# Mutating a minibinder against an NAD(FAD)-dependent dehydrogenase

The starting design is a helical minibinder of 70 residues that lies across a helix and the neighbouring strands of its target, an NAD(FAD)-dependent dehydrogenase. All structures and outcomes here are computed rather than measured, and real binding may differ.

Target sequence: MKRKMTCISCPLGCQLEVEVGDNIKVSGNKCKRGEEYAKNEITNPKRIITSTVKVLGGDRPLVSVKTDKEVPKGLIFEIMKEINKAEAVAPIEIGDVIIENVLETGANVVATSKVLKAGTL

Starting binder: SLRERFERFFGTSEGFRDAAEEYEDFADDEEFLATYSTEENLEAAFEAAVENGDEDMLAILFAIYRKINS

Predicted starting complex, target first:
Amino acid sequence: MKRKMTCISCPLGCQLEVEVGDNIKVSGNKCKRGEEYAKNEITNPKRIITSTVKVLGGDRPLVSVKTDKEVPKGLIFEIMKEINKAEAVAPIEIGDVIIENVLETGANVVATSKVLKAGTL
Amino acid sequence: SLRERFERFFGTSEGFRDAAEEYEDFADDEEFLATYSTEENLEAAFEAAVENGDEDMLAILFAIYRKINS
Repeated sequence: MKRKMTCISCPLGCQLEVEVGDNIKVSGNKCKRGEEYAKNEITNPKRIITSTVKVLGGDRPLVSVKTDKEVPKGLIFEIMKEINKAEAVAPIEIGDVIIENVLETGANVVATSKVLKAGTL
Repeated sequence: SLRERFERFFGTSEGFRDAAEEYEDFADDEEFLATYSTEENLEAAFEAAVENGDEDMLAILFAIYRKINS
């Protein structure tokens, strides 16, 4: 199996090709960090996820959120579905936990912006 | 304005176009489309993703944006 990716380990942005068989073979890298990046991306990709959550009673309809630690990339779709189902009640402060231990990943979904309680429209 | 921001942002990176194709399944999900079908929701998510450097989310949002405006 072959995959193409861009190395983000250095400013060169090498175009990498990764061949996955009995061994993981990486080409296009100009340094070892590119090779290590490609191998890790294939074997254990993890991400911090950002999104928004519906706010009830707020001066804004949505609050920005993120996971407070990396989660498996393969769970992004499912985690975003959980985030989209969630609702938060204003007021919301930065750092407020919106979803605790999302999908048993150990990561919390926390607010990254403030939403005031609605008093005007 | 949001259309201009998206086009300007993605026009500077070939990698985001390829990444958006990877995430087209998100744009086929009716719940995601309903969530981000308004410019207000899409803009809020876009700004959050830019602030945090979340390239995966940016690609997902672009795929949804293209679907809505196709």

The binder's Phe26, Phe32, Met57 and Ile60 gather around Met80 on the target helix, with both phenylalanines also covering target Phe77. Salt bridges ring this patch, joining binder Glu22 to target Lys73, binder Asp29 and Glu31 to target Lys81, and binder Asp56 to target Arg47. The binder's fourth helix and the loop after it run along the target's strands, past Leu62 and Thr50.

Each mutant is made from, and compared with, the best binder so far, the parent sequence. Mutated positions always belong to the binder.

## Glutamate in place of Tyr23, leucine in place of Asp54

Tyr23, on the second helix, grazes target Lys73 and Ile76, while the loop residue Asp54 hydrogen-bonds to the backbone and side chain of target Thr50. The sequence containing both mutations is predicted to bind far more loosely, and no reliable pose emerges. A leucine side chain cannot make those hydrogen bonds, a plausible cost, although the glutamate may contribute.

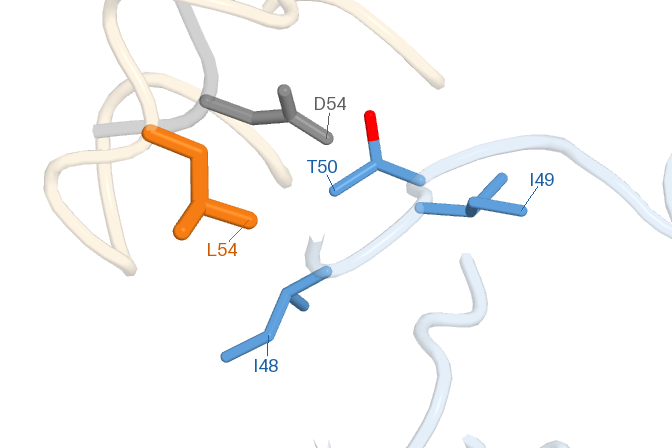
Leucine in place of Asp54 beside target Ile48, Ile49 and Thr50, with the old side chain gray, the new one orange and target residues blue. Here and below, any dashes link polar atoms that lie close in one sampled model; the text counts only contacts that most of the models share.

## Phenylalanine in place of Asp56

Asp56, on the fifth helix, lies against target Arg47 in a salt bridge. Introducing phenylalanine is expected to lower binding. The mutant cannot be placed with confidence, but the likely problem is that the arginine loses its countercharge.

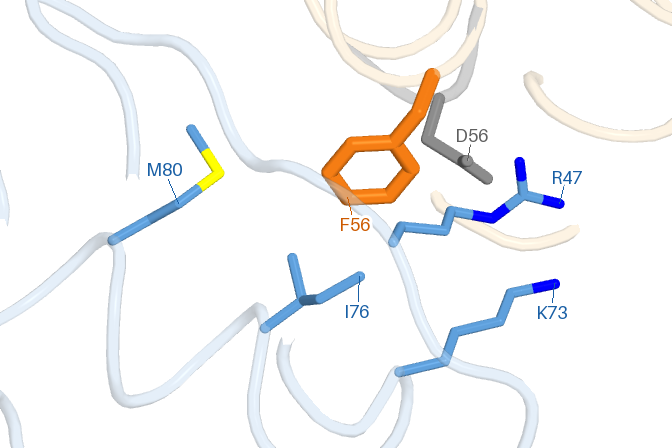
Phenylalanine in place of Asp56, with target Arg47, Lys73, Ile76 and Met80.

## Tyrosine in place of Glu22, serine in place of Tyr36, leucine in place of Ile60

Glu22 pairs with target Lys73, Tyr36 hydrogen-bonds to target Ser51, and Ile60 rests on target Met80. This form of the binder is predicted to grip far less tightly. Its position on the target is uncertain, and with three contacts altered together, no single mutation can be blamed.

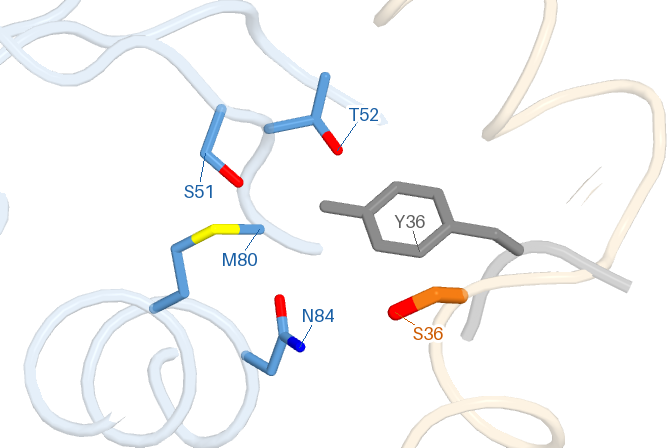
Serine in place of Tyr36, laid onto the parent's pose, with target Ser51, Thr52, Met80 and Asn84.

## Tyrosine in place of Glu22

Here only Glu22, the second helix's partner for target Lys73, changes. With tyrosine, the modelled binder grips worse and finds no convincing pose. A neutral ring presumably cannot stand in for the charge pair. The loss is smaller than in the triple mutant, suggesting that one or both of the other mutations added harm there.

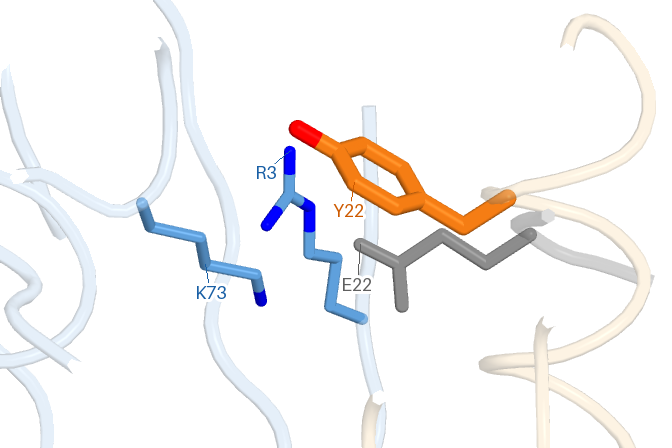
Tyrosine in place of Glu22, with target Arg3 and Lys73.

## Histidine in place of Tyr23, phenylalanine in place of Tyr36, glutamate in place of Asn41

Tyr23 skims the target helix, Tyr36 bonds to target Ser51, and Asn41 leans on target Leu62. These mutations send predicted binding down relative to the parent sequence. There is no dependable complex to inspect. A charge beside the hydrophobic leucine may be unwelcome, but the three effects cannot be separated.

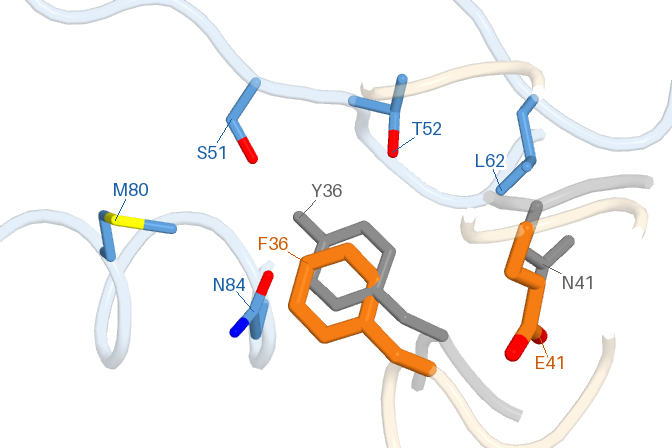
Phenylalanine in place of Tyr36 and glutamate in place of Asn41, with target Ser51, Thr52, Leu62 and Met80.

## Glycine in place of Ala45, leucine in place of Ala48

Both alanines sit on the fourth helix, Ala45 just reaching target Thr52 and Ala48 brushing target Thr50, Ser51 and Ser64. The sequence containing this pair is predicted to bind more loosely, with its placement unresolved. Glycine may loosen the helix, and leucine may be a poor match for such polar neighbours.

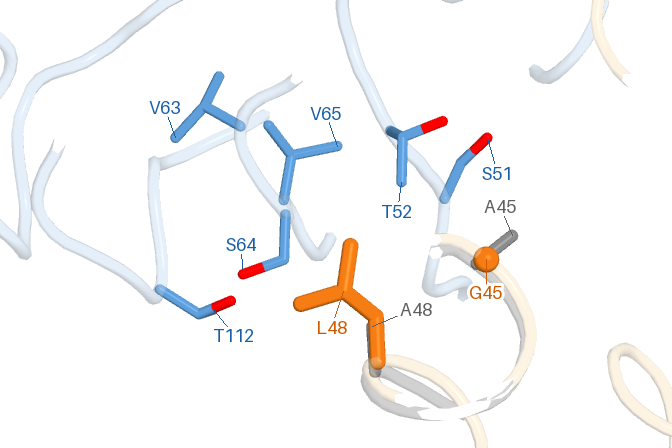
Leucine in place of Ala48 and glycine in place of Ala45, laid onto the parent's pose near target Ser51, Thr52, Ser64 and Val65.

## Asparagine in place of Phe32

Phe32, on the third helix, nestles against target Phe77, Met80, Lys81 and Asn84. Introducing asparagine is expected to lower binding. No clear pose results, probably because a small amide cannot cover this largely hydrophobic surface as the ring does.

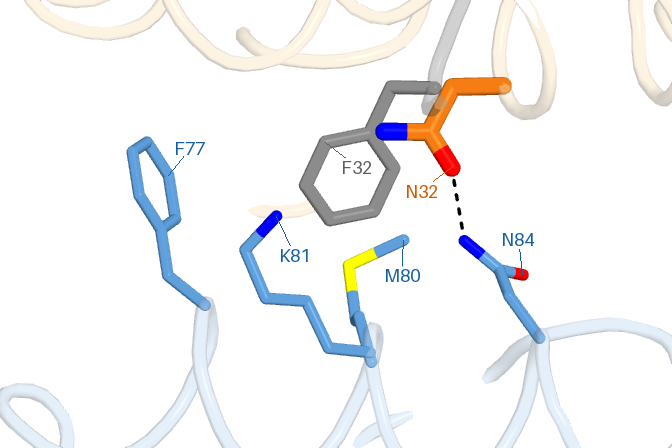
Asparagine in place of Phe32, with target Phe77, Met80, Lys81 and Asn84.

## Leucine in place of Phe9 and of Ala44, asparagine in place of Ala48

Phe9, on the first helix, has no lasting target contact. Ala44 only grazes target Thr52 and Leu62, as Ala48 does target Thr50, Ser51 and Ser64. This form of the binder is predicted to grip more tightly and becomes the parent sequence.

Leu44 now presses against target Thr52 and Leu62. Asn48 hydrogen-bonds to the target's Thr112 and the backbone of its Ser51 and Val65, and binder Asn41 gains a bond to target Thr52. Leu9 stays out of contact. The likely gain is from leucine filling space and an amide that both donates and accepts hydrogen bonds, though neither mutation is tested alone.

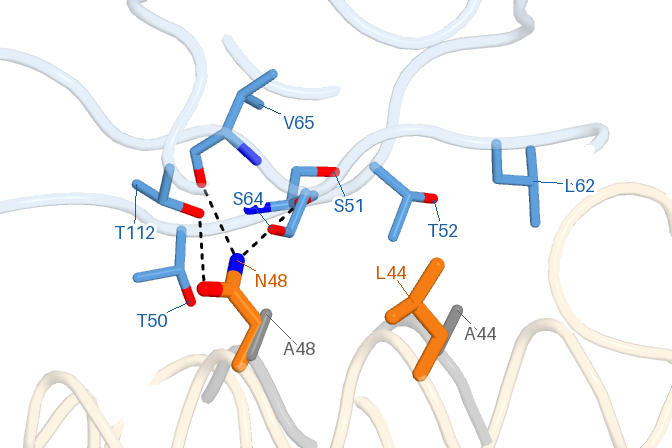
Asparagine in place of Ala48 and leucine in place of Ala44, with target Ser51, Thr52, Leu62, Val65 and Thr112.

## Aspartate in place of Glu22, serine in place of Tyr23, lysine in place of Asn48

Glu22 pairs with target Lys73, Tyr23 lightly touches the same helix, and Asn48 bonds to the target's strands. With these mutations, the binder is expected to grip far worse. No trustworthy pose remains. Aspartate may be too short for the salt bridge, and lysine cannot accept hydrogen bonds as the amide can.

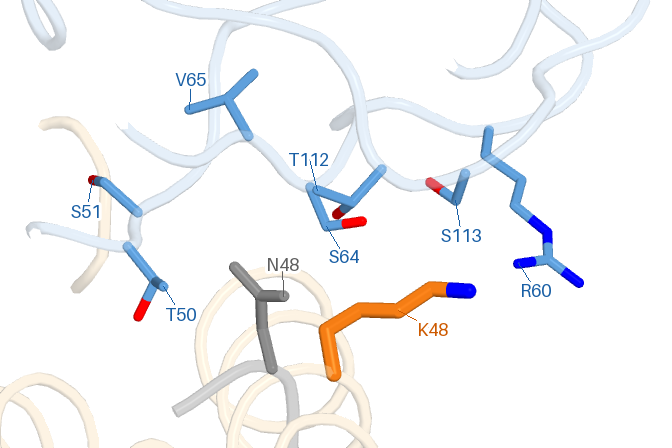
Lysine in place of Asn48, with target Ser51, Ser64, Val65 and Thr112.

## Lysine in place of Thr35, valine in place of Asn41, alanine in place of Asn48

All three make hydrogen bonds: Thr35 to target Asn84, Asn41 to target Thr52, and Asn48 to target Ser51, Val65 and Thr112. The mutations leave predicted binding about flat, and the parent sequence stays.

Ala48 gives up the amide's bonds, and binder Tyr36 and Leu44 lose contacts with target Ser51 and Thr52, respectively. Val41 still meets target Leu62, while Lys35 keeps the bond to target Asn84 and reaches the backbone of target Thr52. That extra reach may offset the losses.

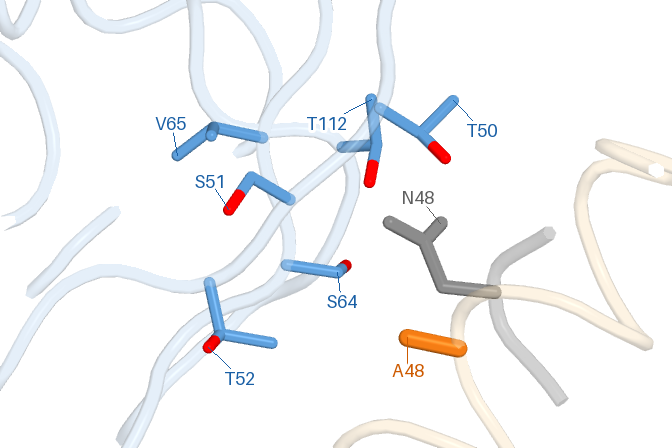
Alanine in place of Asn48, with target Ser51, Thr52, Ser64, Val65 and Thr112.

## Histidine in place of Asn41

Asn41, on the fourth helix, bonds to target Thr52 and rests on target Leu62. The sequence containing histidine is predicted to bind about as tightly and is not carried forward. His41 keeps the packing without the hydrogen bond, which suggests that bond matters little.

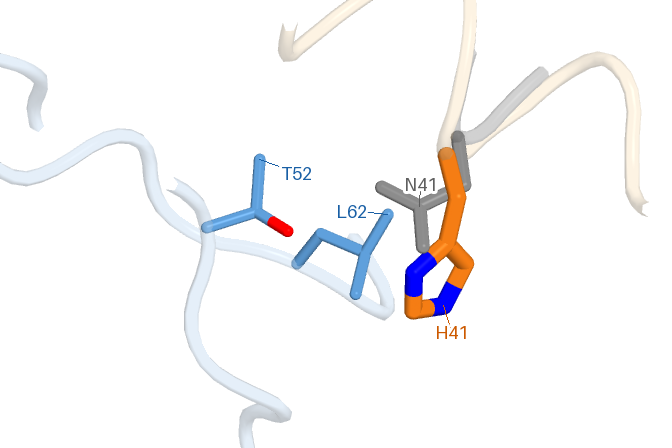
Histidine in place of Asn41, with target Thr52 and Leu62.

## Alanine in place of Phe32, phenylalanine in place of Ala49, glutamine in place of Ile60

Phe32 and Ile60 both cover target Met80, while Ala49 just reaches target Thr50. Introducing all three mutations is expected to lower binding sharply, and the binder has no well-defined seat. Stripping two hydrophobic side chains from the central patch is a likely cause, though bulk at position 49 may also hurt.

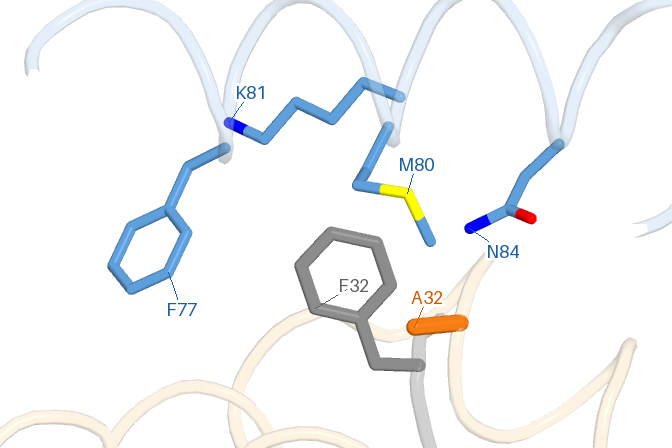
Alanine in place of Phe32, with target Phe77, Met80, Lys81 and Asn84.

## Tyrosine in place of Asp54

Asp54 holds target Thr50 by both backbone and side chain. The tyrosine form is predicted to grip less tightly. Tyr54 lies against target Ile48 instead, and binder Asp56 loses touch with target Ile76. The new packing apparently does not repay the hydrogen bonds of the compact carboxylate.

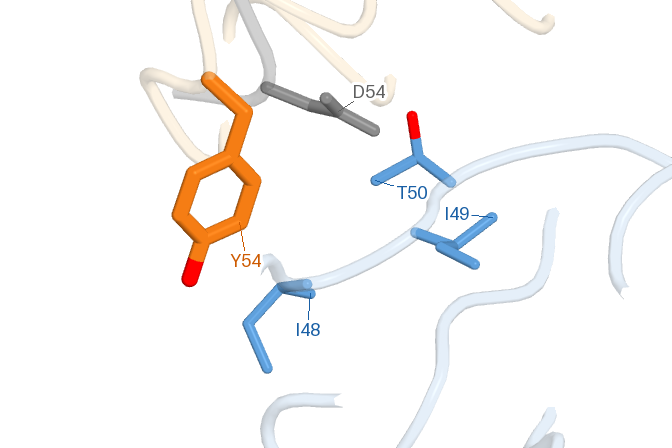
Tyrosine in place of Asp54, with target Ile48, Ile49 and Thr50.

## Arginine in place of Thr35

Thr35, on the third helix, touches and hydrogen-bonds to target Asn84. With arginine, the modelled binder grips better, and this mutant becomes the parent sequence.

Arg35 bonds to the backbones and side chains of target Thr52 and Asn84 and lies against target Leu62. Binder Tyr36 shifts its bond from target Ser51 to Thr52, binder Asn41 loses its own, and binder Asp29 leaves target Phe77. Arginine's length and multiple donors seem to outweigh these losses by bridging the target's strand and helix.

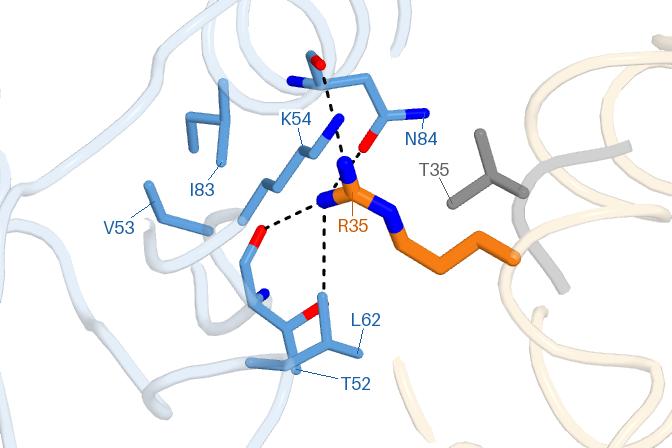
Arginine in place of Thr35, with target Thr52, Leu62 and Asn84.

## Arginine in place of Gly11, phenylalanine in place of Tyr36

Gly11, on the first helix, makes no persistent target contact, and Tyr36 now bonds to target Thr52. These mutations bring predicted binding up, and both are carried forward.

Phe36 lightly touches target Ser51, Thr52 and Met80, binder Ile60 settles back onto that methionine, and Arg11 stays off the interface. The hydroxyl thus looks dispensable here. Phenylalanine may suit the hydrophobic patch, or replacing glycine may steady the first helix. Phe36 also appeared in an earlier losing mutant, so its own contribution is uncertain.

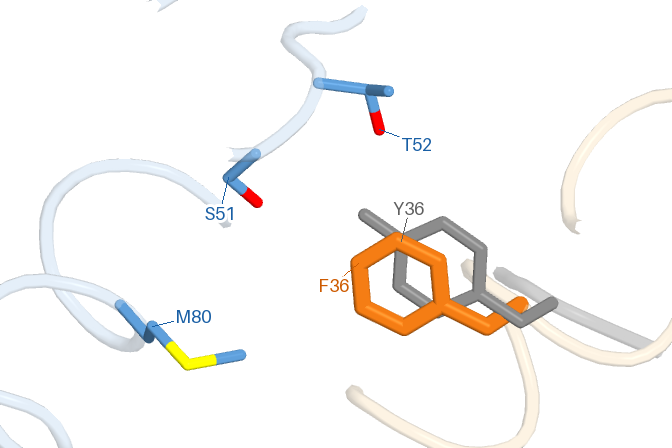
Phenylalanine in place of Tyr36, with target Ser51, Thr52 and Met80.

## Tryptophan in place of Phe32, leucine in place of Ala45, histidine in place of Ala49

Phe32 spans target Phe77, Met80, Lys81 and Asn84, while Ala45 and Ala49 skim target Thr52 and Thr50. The sequence containing these larger residues is predicted to bind far more loosely.

Leu45 meets target Ser51 and Thr52, and His49 bonds to target Thr50, but Trp32 loses target Phe77 and Lys81. Other contacts shift too: binder Asp56 gains a salt bridge to target Lys73, while binder Glu31 loses its bridge to target Lys81. The combined bulk probably disturbs the fit despite the added contacts.

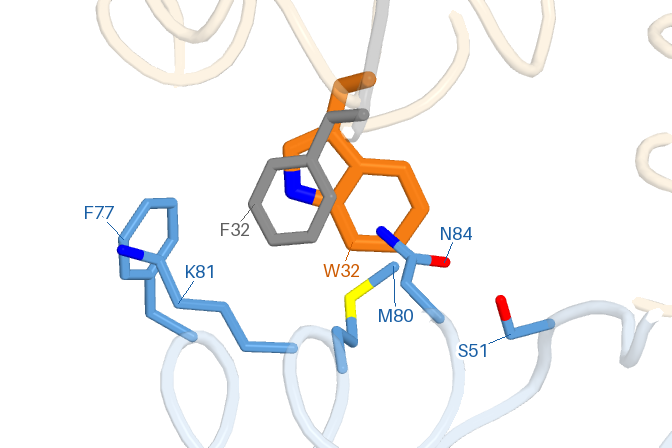
Tryptophan in place of Phe32, with target Phe77, Met80, Lys81 and Asn84.

## Methionine in place of Leu42, aspartate in place of Glu47, glycine in place of Ala59

Leu42 and Glu47 lie on the fourth helix and Ala59 on the fifth, none in regular contact with the target. Introducing these mutations is expected to raise binding, and all three are kept. The new residues make no lasting target contacts either, so the interface does not explain the gain.

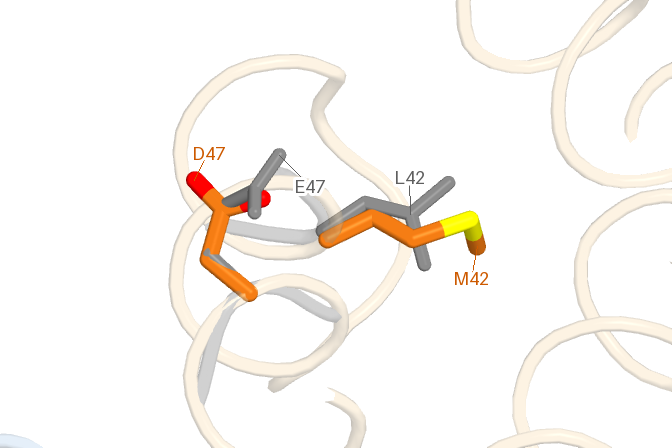
Methionine in place of Leu42 and aspartate in place of Glu47, with no target residue near enough to draw.

## Methionine in place of Arg35, aspartate in place of Asn48, arginine in place of Met57

Arg35 and Asn48 both bond to the target's backbone, and Met57 rests on target Ser51 and Met80. This form of the binder is predicted to grip far less tightly, with no credible pose. It removes hydrogen-bond donors at two positions and brings a charge to the hydrophobic patch, any of which could be responsible.

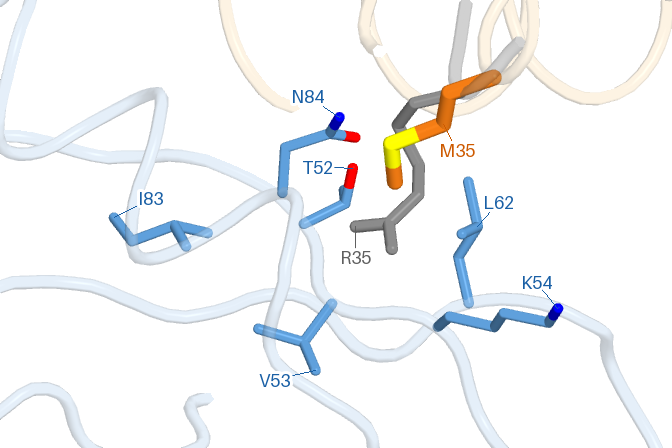
Methionine in place of Arg35, with target Thr52, Leu62 and Asn84.

## What this target wants from a binder

The best design carries Leu9, Arg11, Arg35, Phe36, Met42, Leu44, Asp47, Asn48 and Gly59, and is predicted to bind far better than the starting design.

Final binder: SLRERFERLFRTSEGFRDAAEEYEDFADDEEFLARFSTEENMELAFDNAVENGDEDMLGILFAIYRKINS

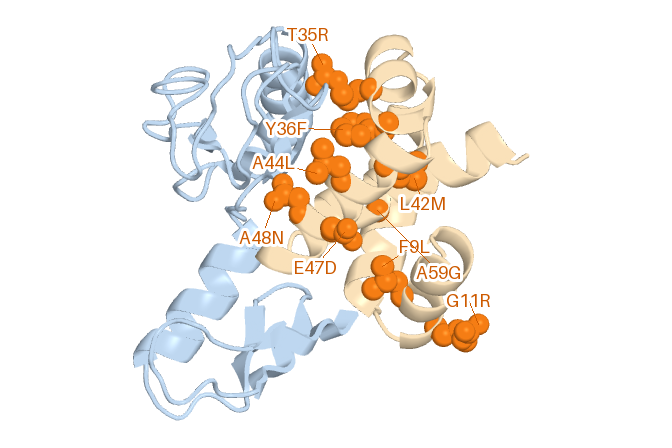
The whole final complex, with the target pale blue, the binder pale orange and side chains that differ from the start as orange spheres.

The predictions favor a hydrophobic centre around target Met80, supplied by binder Phe26, Phe32, Phe36, Met57 and Ile60. Every mutant replacing Phe32 fares worse, although only asparagine is tested alone. At the rim they favor acidic side chains: Glu22 for target Lys73, Asp56 for target Arg47, and Asp54 for hydrogen bonds to target Thr50. Binder Asp29 and Glu31 pair with target Lys81 but are never varied.

Along the target's strands, the favored binder has a long hydrogen-bond donor at position 35, where arginine gives the only gain traced to a single mutation. Leucine at 44 and asparagine at 48 share their credit with Leu9, while position 41 tolerates some neutral replacements. Mutations away from the interface can also help, for reasons the contacts do not reveal.

The predictions disfavor trading the rim's acids for aromatic rings or putting polar side chains in the hydrophobic centre. On the weaker evidence of combined mutations, they also disfavor a charge at position 48 and added bulk at positions 45 and 49.